# An antibody Fv against a TIGR03943 family putative permease subunit

The target, a Bacillaceae TIGR03943 family putative permease subunit or possibly one domain of it: KGKKEFVTKENINLKDDDVLKGMEKIDNYPGEFTGKKLSFKGFVFRDDSSKKEQYFLFRFGIIHCVADSGVYGMLVKKPEGVEWKNDDWIQIEGEISTEFYQPFHANIPVLEVTKWNKVEQPKEQYVFRGAD

The starting Fv: VH: DVQLQESGPSLVKPSQTLSLTCSVTGDSIRSEPWSWIRKFPGNRLEYMGYVYYFGYKYYNPSLKSRISITRDTSKNQYYLDLNSVTTEDTATYYCANNGLAYWGQGTLVTVSA VL: DIVLTQSPATLSVTPGNSVSLSCRASQSISSHLHWYQQKSHESPRLLIKAASTRLSGIPSRFSGSGSGTDFTLSINSVETEDFGMYFCQQVNQRPLTFGGGTKLEIK

In silico complex, binder last:
């Protein structure tokens, strides 16, 4: 049940204690998650390195130790007419899909946003993966 | 011309951490994700993972409890740490860009008592 | 994980003849497949990306075709410099995986 909880759900709501684990599962097995609804919060990062502006929603995360810290999250298709700035904190909901993302030379999971709102930055910005 | 060069020890004892450095010249490691791949005896290739300059990472799930890929954009280098190695980690290790168009020359790492 | 099955494992050919190398995916990967050559004591070299797009500097005798699950690398009029290992790789989904390779050797 715990191991398969994300895969068997139609609606996945990731909280601080499972967001890294959830993102890993989605990233590793995107076909299993395509079409499911996903909700999580993170900060906006705008990647200008591609031909068009791309948005990610990330959490700061730690897997092994502080030296292996990084950002974890997903590419997000920003709704039209919406202005998101870097470091805005957003609670987001959408449908998971995949697309070929040229800067990574691979298919990656993408969130097709259906609902969002700005939230305050959490007191605890870093999340830990925790044990399986 | 983009060039990649692996460096690090060629021999590691079981249970220790394998640590490698990739030095990149001719392009910035900010331009795309940068990868580690290894080739086992018997010609089997395994994609290990990548790191992007702002900290976005991917690790092959077969390695996720043991692997760490980090970077230092000021040195234009990125790094592989593989913890708790066994003889089954003996392989030639390559660094490469994420599109795998540019590869280092590879470094053989042997895990042996 | 997507499994890529390359066949044959070894292909012996006389220089001047043409060959085809097969790569079959365990599920559809669209055209998100790359082909690599690796000669003895060298790093892999990307030949074909996205099933059919030859990289700059790769001789025109190399071509790729296929989509979905069945892919082919063709080498027209094999030259002595072409002998070595050939690998396919899928980039459709993670983990990115490679085929087991086809060894192209002199007959």
């Amino acid at each position: 049940k715990g191991k398969k909880e994300f895969v068997t759900k139609e609606n996945i709501n990731l909280k601080d204690d499972d967001v890294l684990k959830g993102m890993e599962k989605i990233d590793n097995y995107p076909g299993e998650f395509t079409g499911k609804k996903l909700s999580f919060k993170g900060f906006v990062f705008r990647d200008d390195s591609s031909k068009k502006e791309q948005y990610f929603l990330f959490r700061f995360g730690i897997i092994h130790c502080v030296a292996d810290s990084g950002v974890y999250g997903m590419l997000v298709k920003k709704p039209e007419g919406v202005e998101w700035k870097n470091d805005d904190w957003i609670q987001i909901e959408g449908e998971i899909s995949t697309e070929f993302y040229q800067p990574f030379h691979a298919n990656i999971p993408v969130l097709e946003v259906t609902k969002w709102n700005k939230v305050e930055q959490p007191k605890e910005q870093y999340v830990f993966r925790g044990a399986d | 011309d983009v060039q990649l060069q692996e460096s690090g020890p060629s021999l590691v004892k079981p249970s220790q951490t394998l640590s490698l450095t990739c030095s990149v010249t001719g392009d910035s490691i900010r331009s795309e994700p940068w990868s580690w791949i290894r080739k086992f005896p018997g010609n089997r290739l395994e994609y290990m993972g990548y790191v992007y300059y702002f900290g976005y990472k991917y690790y092959n799930p077969s390695l996720k409890s043991r692997i760490s890929i980090t970077r230092d954009t000021s040195k234009n280098q990125y790094y592989l740490d593989l913890n708790s190695v066994t003889t089954e980690d003996t392989a030639t290790y390559y660094c490469a860009n994420n599109g795998l168009a540019y590869w280092g020359q590879g470094t053989l790492v042997t895990v042996s008592a | 994980d997507i499994v890529l099955t390359q066949s044959p494992a070894t292909l012996s050919v006389t220089p001047g003849n043409s060959v085809s190398l097969s790569c079959r995916a365990s599920q559809s990967i669209s055209s998100h497949l790359h082909w690599y050559q690796q000669k003895s004591h060298e790093s892999p070299r990307l030949l074909i990306k996205a099933a059919s797009t030859r990289l700059s500097g790769i001789p025109s005798r190399f071509s790729g075709s296929g989509s979905g699950t069945d892919f082919t690398l063709s080498i027209n009029s094999v030259e002595t410099e072409d002998f070595g290992m050939y690998f396919c790789q899928q980039v459709n989904q993670r983990p990115l995986t490679f085929g087991g390779g086809t060894k192209l050797e002199i007959k």

The site combined a hydrophobic patch (Phe45, Phe58 and Val71), an exposed stretch from Phe100 to Asn107, and the acidic residues Asp27 and Asp68. CDR-H2 initially covered the patch and reached Asp68, while VL met Asp27, Phe100 and Asn107.

All structures were predicted, and every binding outcome was inferred from them without measurement. Numbering is sequential along each chain. Binder residues are marked VH or VL, and unmarked residues belong to the target. Each variant was built on the template, the best design up to that point.

## Around Phe104 and the acidic residues

The complex bearing VH Y52K was predicted to be looser than that of the template, still the starting Fv. VH Tyr52 had packed against Phe104, and the lysine variant could not be placed reliably. A flexible, charged chain was probably a poor substitute for a ring beside this aromatic residue.

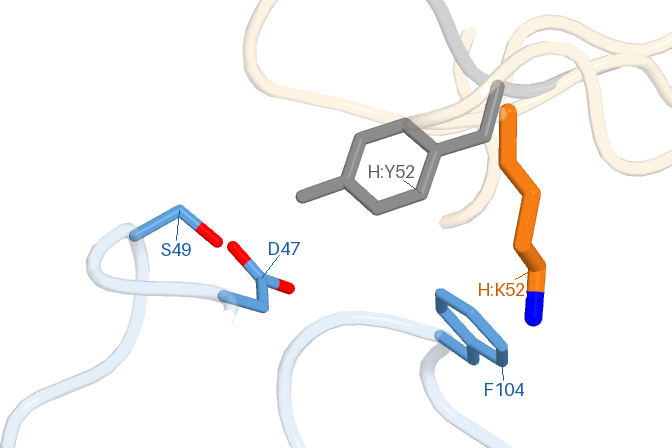
VH Y52K overlaid on the template pose near Asp47, Ser49 and Phe104, with the old side chain gray, the new one orange and target residues blue. These views use one predicted model apiece and draw its polar contacts as dashes; only those that persist from model to model count as bonds in the text.

Once VH A101L was made, the modelled interaction stayed about the same. Neither alanine nor leucine at this CDR-H3 position touched the target consistently, and the template was kept.

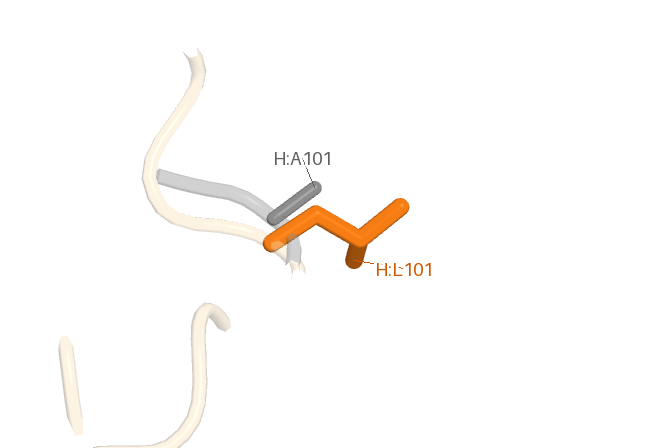
VH A101L, with no target residue close enough to be drawn.

Incorporating VH Y59L/VL R94E was expected to reduce affinity. VH Tyr59 had hydrogen-bonded to Asp68, and VL Arg94 had formed a salt bridge with Asp27. Leucine lacks the hydroxyl, and glutamate would face a like charge. No dependable pose emerged, and either mutation could have been responsible.

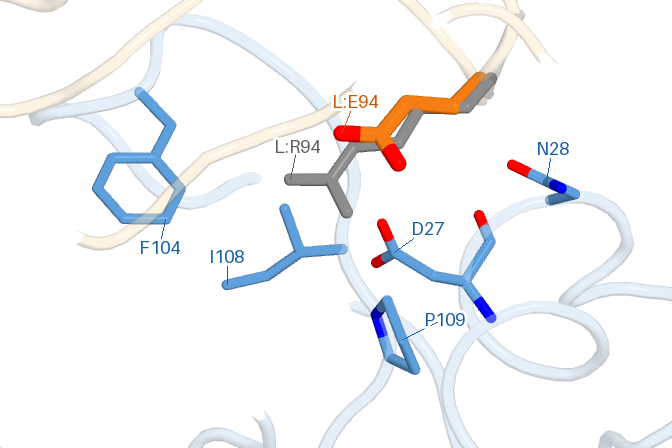
VL R94E overlaid on the template pose near Asp27, Asn28, Phe104, Ile108 and Pro109.

With VH Y52S/N98T/G99A, the computed complex was looser, and its geometry was uncertain. In the template, VH Tyr52 rested on Phe104, VH Asn98 hydrogen-bonded to that residue's backbone, and VH Gly99 grazed His105. Losing the ring again was a plausible cause, although the triple variant could not establish it.

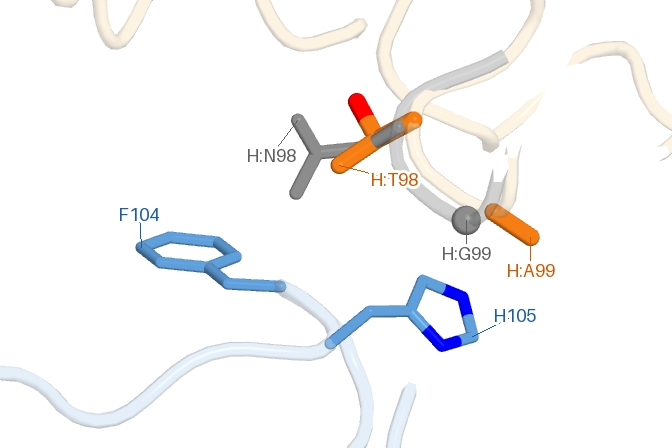
VH N98T/G99A overlaid on the template pose beside Phe104 and His105.

## The hydrophobic patch and its surroundings

Once VH Y56F/VL L96F was introduced, the predicted interaction strengthened, and this variant became the template. VH Phe56 kept the tyrosine's packing against Phe58, Val71 and Phe104 without bringing a hydroxyl into that greasy setting. VL Phe96 packed on Ala106, which leucine had only brushed.

Nearby, VL His32 gained packing on Asn107, VL Val91 on Ala106 and VL Arg94 on Asn28, while VL Asn92 lost a hydrogen bond to Asn107. A closer nonpolar fit may have explained the gain, but neither mutation was tested alone.

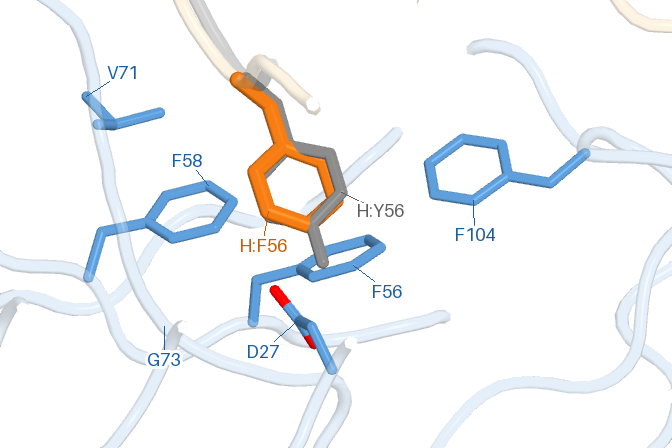
VH Y56F among target residues Asp27, Phe56, Phe58, Val71, Gly73 and Phe104.

Incorporating VH F54Y/VL R94L sharply reduced predicted affinity and left no reliable pose. VH Phe54 had sat on Phe45, Phe58 and Val71, where an added hydroxyl might be costly to bury. Leucine also removed the charge with which VL Arg94 had paired with Asp27, so both changes were suspect.

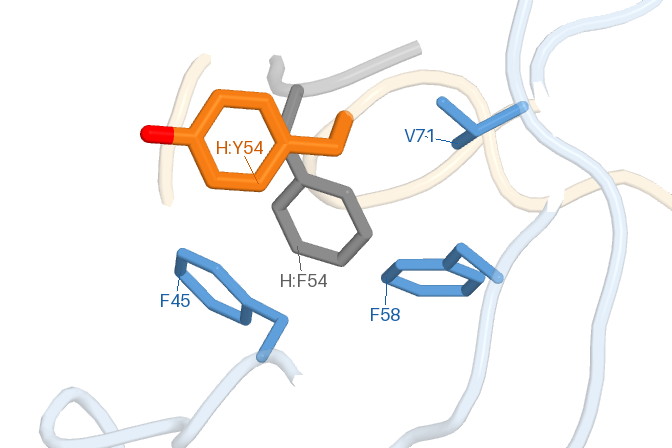
VH F54Y beside Phe45, Phe58 and Val71.

The complex bearing VH F54I/A101L was predicted to be tighter, and both mutations were carried forward. VH Ile54 packed on the same three residues as phenylalanine, although VH Tyr52 lost a hydrogen bond to Ser49. VH Leu101 again made no lasting contact and had been neutral alone, which pointed to the isoleucine. Its compact, branched shape may have suited the patch, though the contacts did not show why.

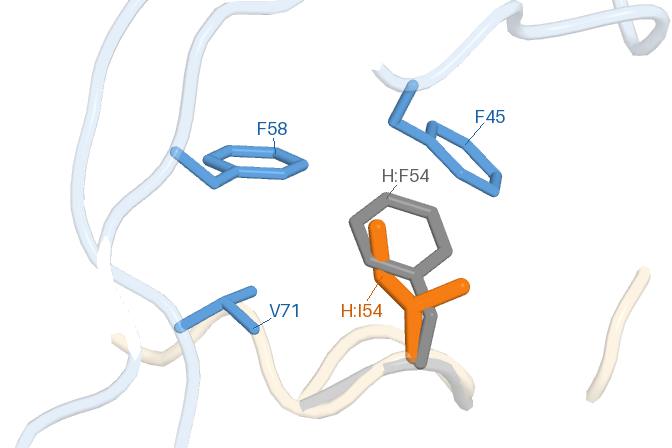
VH F54I against Phe45, Phe58 and Val71.

## The Asp27 and His105 flanks

Once VH Y58I/G99I was made, the modelled interaction was severely undermined. VH Tyr58 had lain only lightly against Asn28, as had VH Gly99 against His105, and the variant had no trustworthy pose. Such faint contacts explained little, but a branched side chain might have crowded the space beside His105.

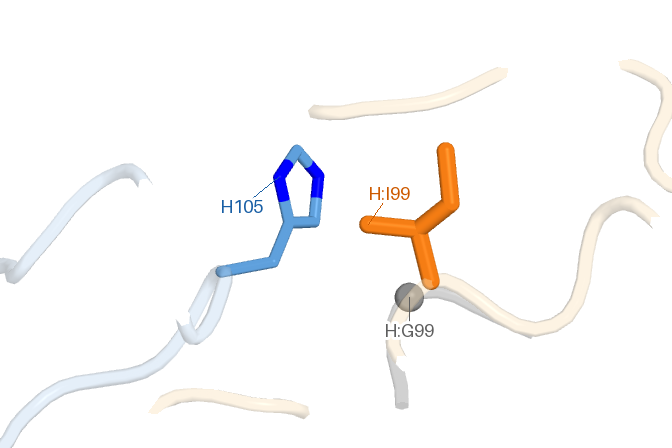
VH G99I next to His105.

Incorporating VL R94K was expected to boost affinity, and the variant became the template. Lysine preserved the salt bridge with Asp27, but in this comparison lacked arginine's packing on Asp27 and Asn28 and its backbone hydrogen bond with Asn28. VH Tyr52 gained packing on Asp47. The contacts did not clearly explain the improvement, although both variants that had removed this positive charge, each with a second mutation, had fared worse.

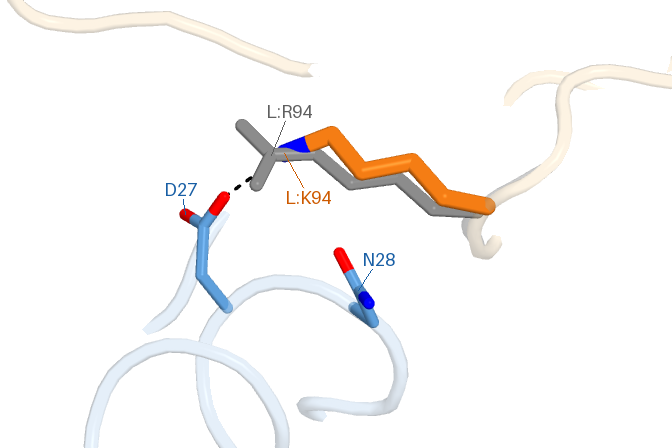
VL R94K beside Asp27 and Asn28.

With VH P33S/G99D, the computed complex was much looser. VH Ser33 still packed on Phe104 as proline had, and VH Asp99 turned a glancing contact with His105 into packing and a hydrogen bond. Further hydrogen bonds joined VH Tyr53 to Asp47 and VL His34 to the His105 backbone.

However, VH Asn98 lost its bond to the Phe104 backbone, VH Tyr52 its packing on Asp47, and VL Val91 its packing on Phe100. The new bonds may not have repaid the cost of burying a carboxylate or giving up proline's rigidity.

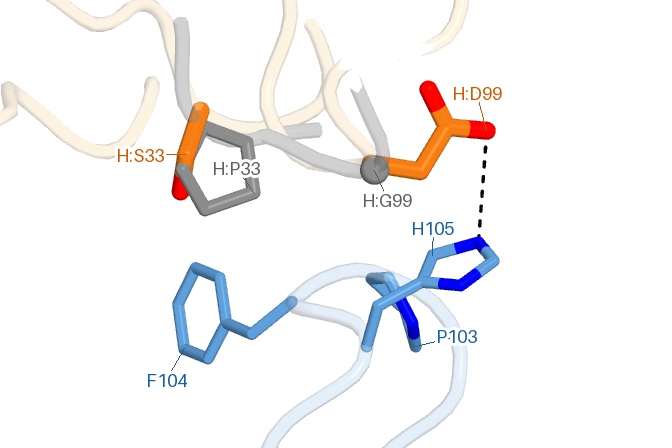
VH P33S/G99D around Pro103, Phe104 and His105.

Once VL I29V/H32F was made, the predicted interaction was essentially preserved, and the template stayed. Neither residue at VL 29 made steady contact. VL Phe32 packed on Phe100, as histidine had, and also on Asn107. That gain was perhaps offset as VL Val91 lost Phe100 and VH Lys57 lost its hydrogen bond to the Ser69 backbone.

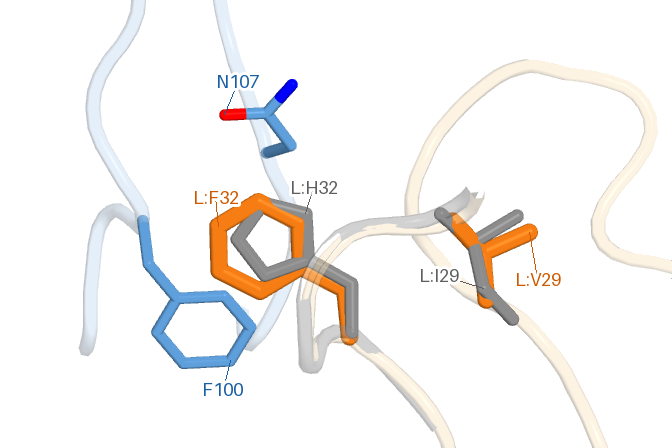
VL I29V/H32F with Phe100 and Asn107.

Incorporating VH E32I/I54L was predicted to reduce affinity greatly, and no pose could be assigned with confidence. Isoleucine could not reproduce the hydrogen bond from VH Glu32 to His105. Leucine remained hydrophobic but would present a different shape to Phe45, Phe58 and Val71. The two effects could not be separated.

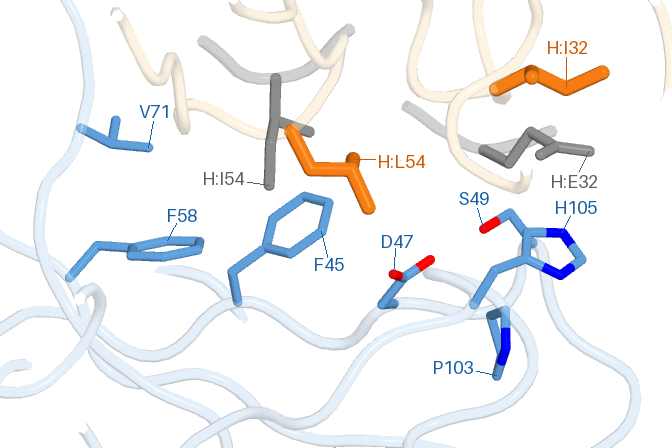
VH E32I/I54L overlaid on the template pose near Phe45, Asp47, Ser49, Phe58, Val71, Pro103 and His105.

## Along the stretch from Phe100 to Asn107

The complex bearing VH W34Y/N98G/VL N92E was modelled as tighter and became the template. VH 34 made no steady contact before or after. VH Gly98 gave up asparagine's hydrogen bond to the Phe104 backbone and only skimmed Pro103, Phe104 and His105. VL Glu92 kept the bond from its own backbone to Asn107, which required no particular side chain.

New packing joined VH Ser31 to Ser49, VH Tyr53 to Phe45 and VL His34 to Phe100, while VL Val91 lost Phe100. The Fv may have settled differently against the target, but no single mutation could be credited.

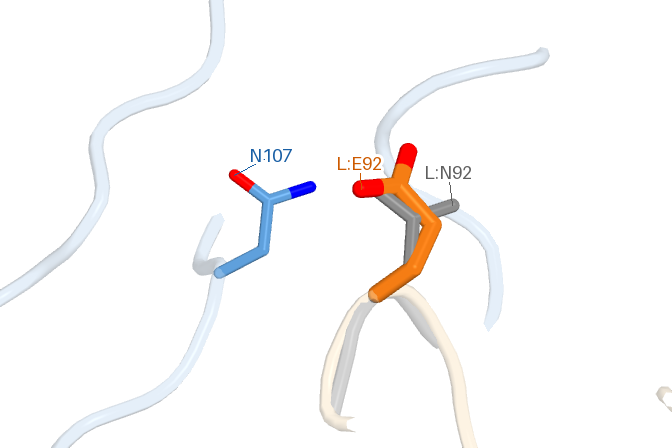
VL N92E beside Asn107.

Once VH Y50P/Y53K/VL V91P was introduced, the predicted interaction was badly weakened, with no credible pose. VH Tyr50 had grazed Asp27 and Phe104, VH Tyr53 had packed on Phe45, and VL Val91 had packed on Ala106 and shared a backbone hydrogen bond with Asn107. Prolines could have distorted both loops, and lysine put a charge beside the hydrophobic patch.

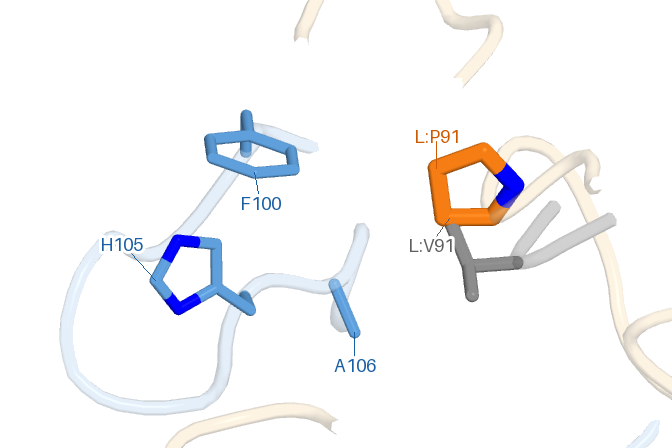
VL V91P near Phe100, His105 and Ala106.

Incorporating VH G99A left expected affinity about the same, and glycine was retained. Where glycine had merely brushed the target, alanine packed on His105 and used its backbone to hydrogen-bond with His105 and the Pro103 backbone. Meanwhile VH Ser31 lost Ser49, VH Phe56 lost Phe104, and VH Lys57 lost its bond to Ser69. A methyl group thus seemed tolerable here, making it a less likely culprit in the earlier triple variant.

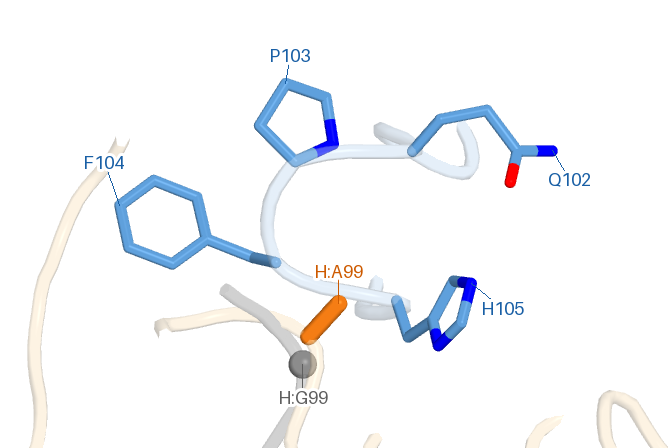
VH G99A beside Gln102, Pro103, Phe104 and His105.

With VH F56Y/VL V91S, the computed complex was far looser. VH Tyr56 retained its packing on Phe58, Val71 and Phe104 and added a hydrogen bond to Asp27. VL Ser91 kept valine's contacts and bonded to the His105 backbone. However, VL His34 lost its own bond to that backbone, VL Glu92 its bond to Asn107, and VH Ser31 its packing on Ser49. Burying the two hydroxyls may have cost more than their new bonds returned.

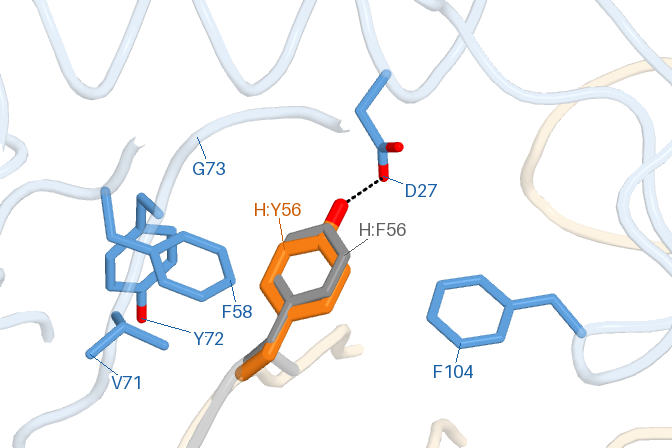
VH F56Y among Asp27, Phe58, Val71, Tyr72, Gly73 and Phe104.

## The assembled interface

The best design carried VH W34Y/F54I/Y56F/N98G/A101L and VL N92E/R94K/L96F. Its interface was modelled with confidence, and it was predicted to bind far better than the starting Fv.

Its sequence: VH: DVQLQESGPSLVKPSQTLSLTCSVTGDSIRSEPYSWIRKFPGNRLEYMGYVYYIGFKYYNPSLKSRISITRDTSKNQYYLDLNSVTTEDTATYYCANGGLLYWGQGTLVTVSA VL: DIVLTQSPATLSVTPGNSVSLSCRASQSISSHLHWYQQKSHESPRLLIKAASTRLSGIPSRFSGSGSGTDFTLSINSVETEDFGMYFCQQVEQKPFTFGGGTKLEIK

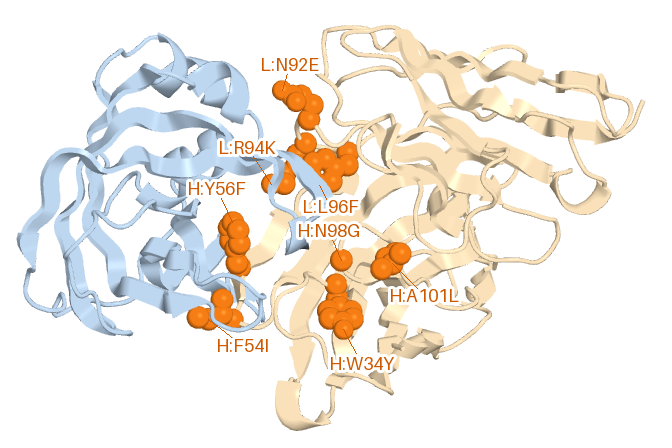
The final complex, with the target pale blue, the binder pale orange and side chains differing from the start as orange spheres.

The predictions favored a nonpolar core, with VH Ile54 and VH Phe56 on the hydrophobic patch and VH Pro33 and VH Tyr52 against Phe104. VL Val91 and VL Phe96 covered Ala106, and backbone hydrogen bonds secured Val71 and Asn107. At the edges, they favored positive charge facing the aspartates, with VL Lys94 at Asp27 and VH Lys57 at Asp68, supported by the VH Tyr59 hydroxyl. Glycine suited VH 98, and glycine or alanine suited VH 99.

Lysine at VH 52 was disfavored on its own. Evidence from combined mutations also argued against new hydroxyls in the core, bulk or charge at VH 99, prolines at VH 50 and VL 91, and loss of the positive charge at VL 94. Extra hydrogen bonds were not in themselves a sign of better predicted binding.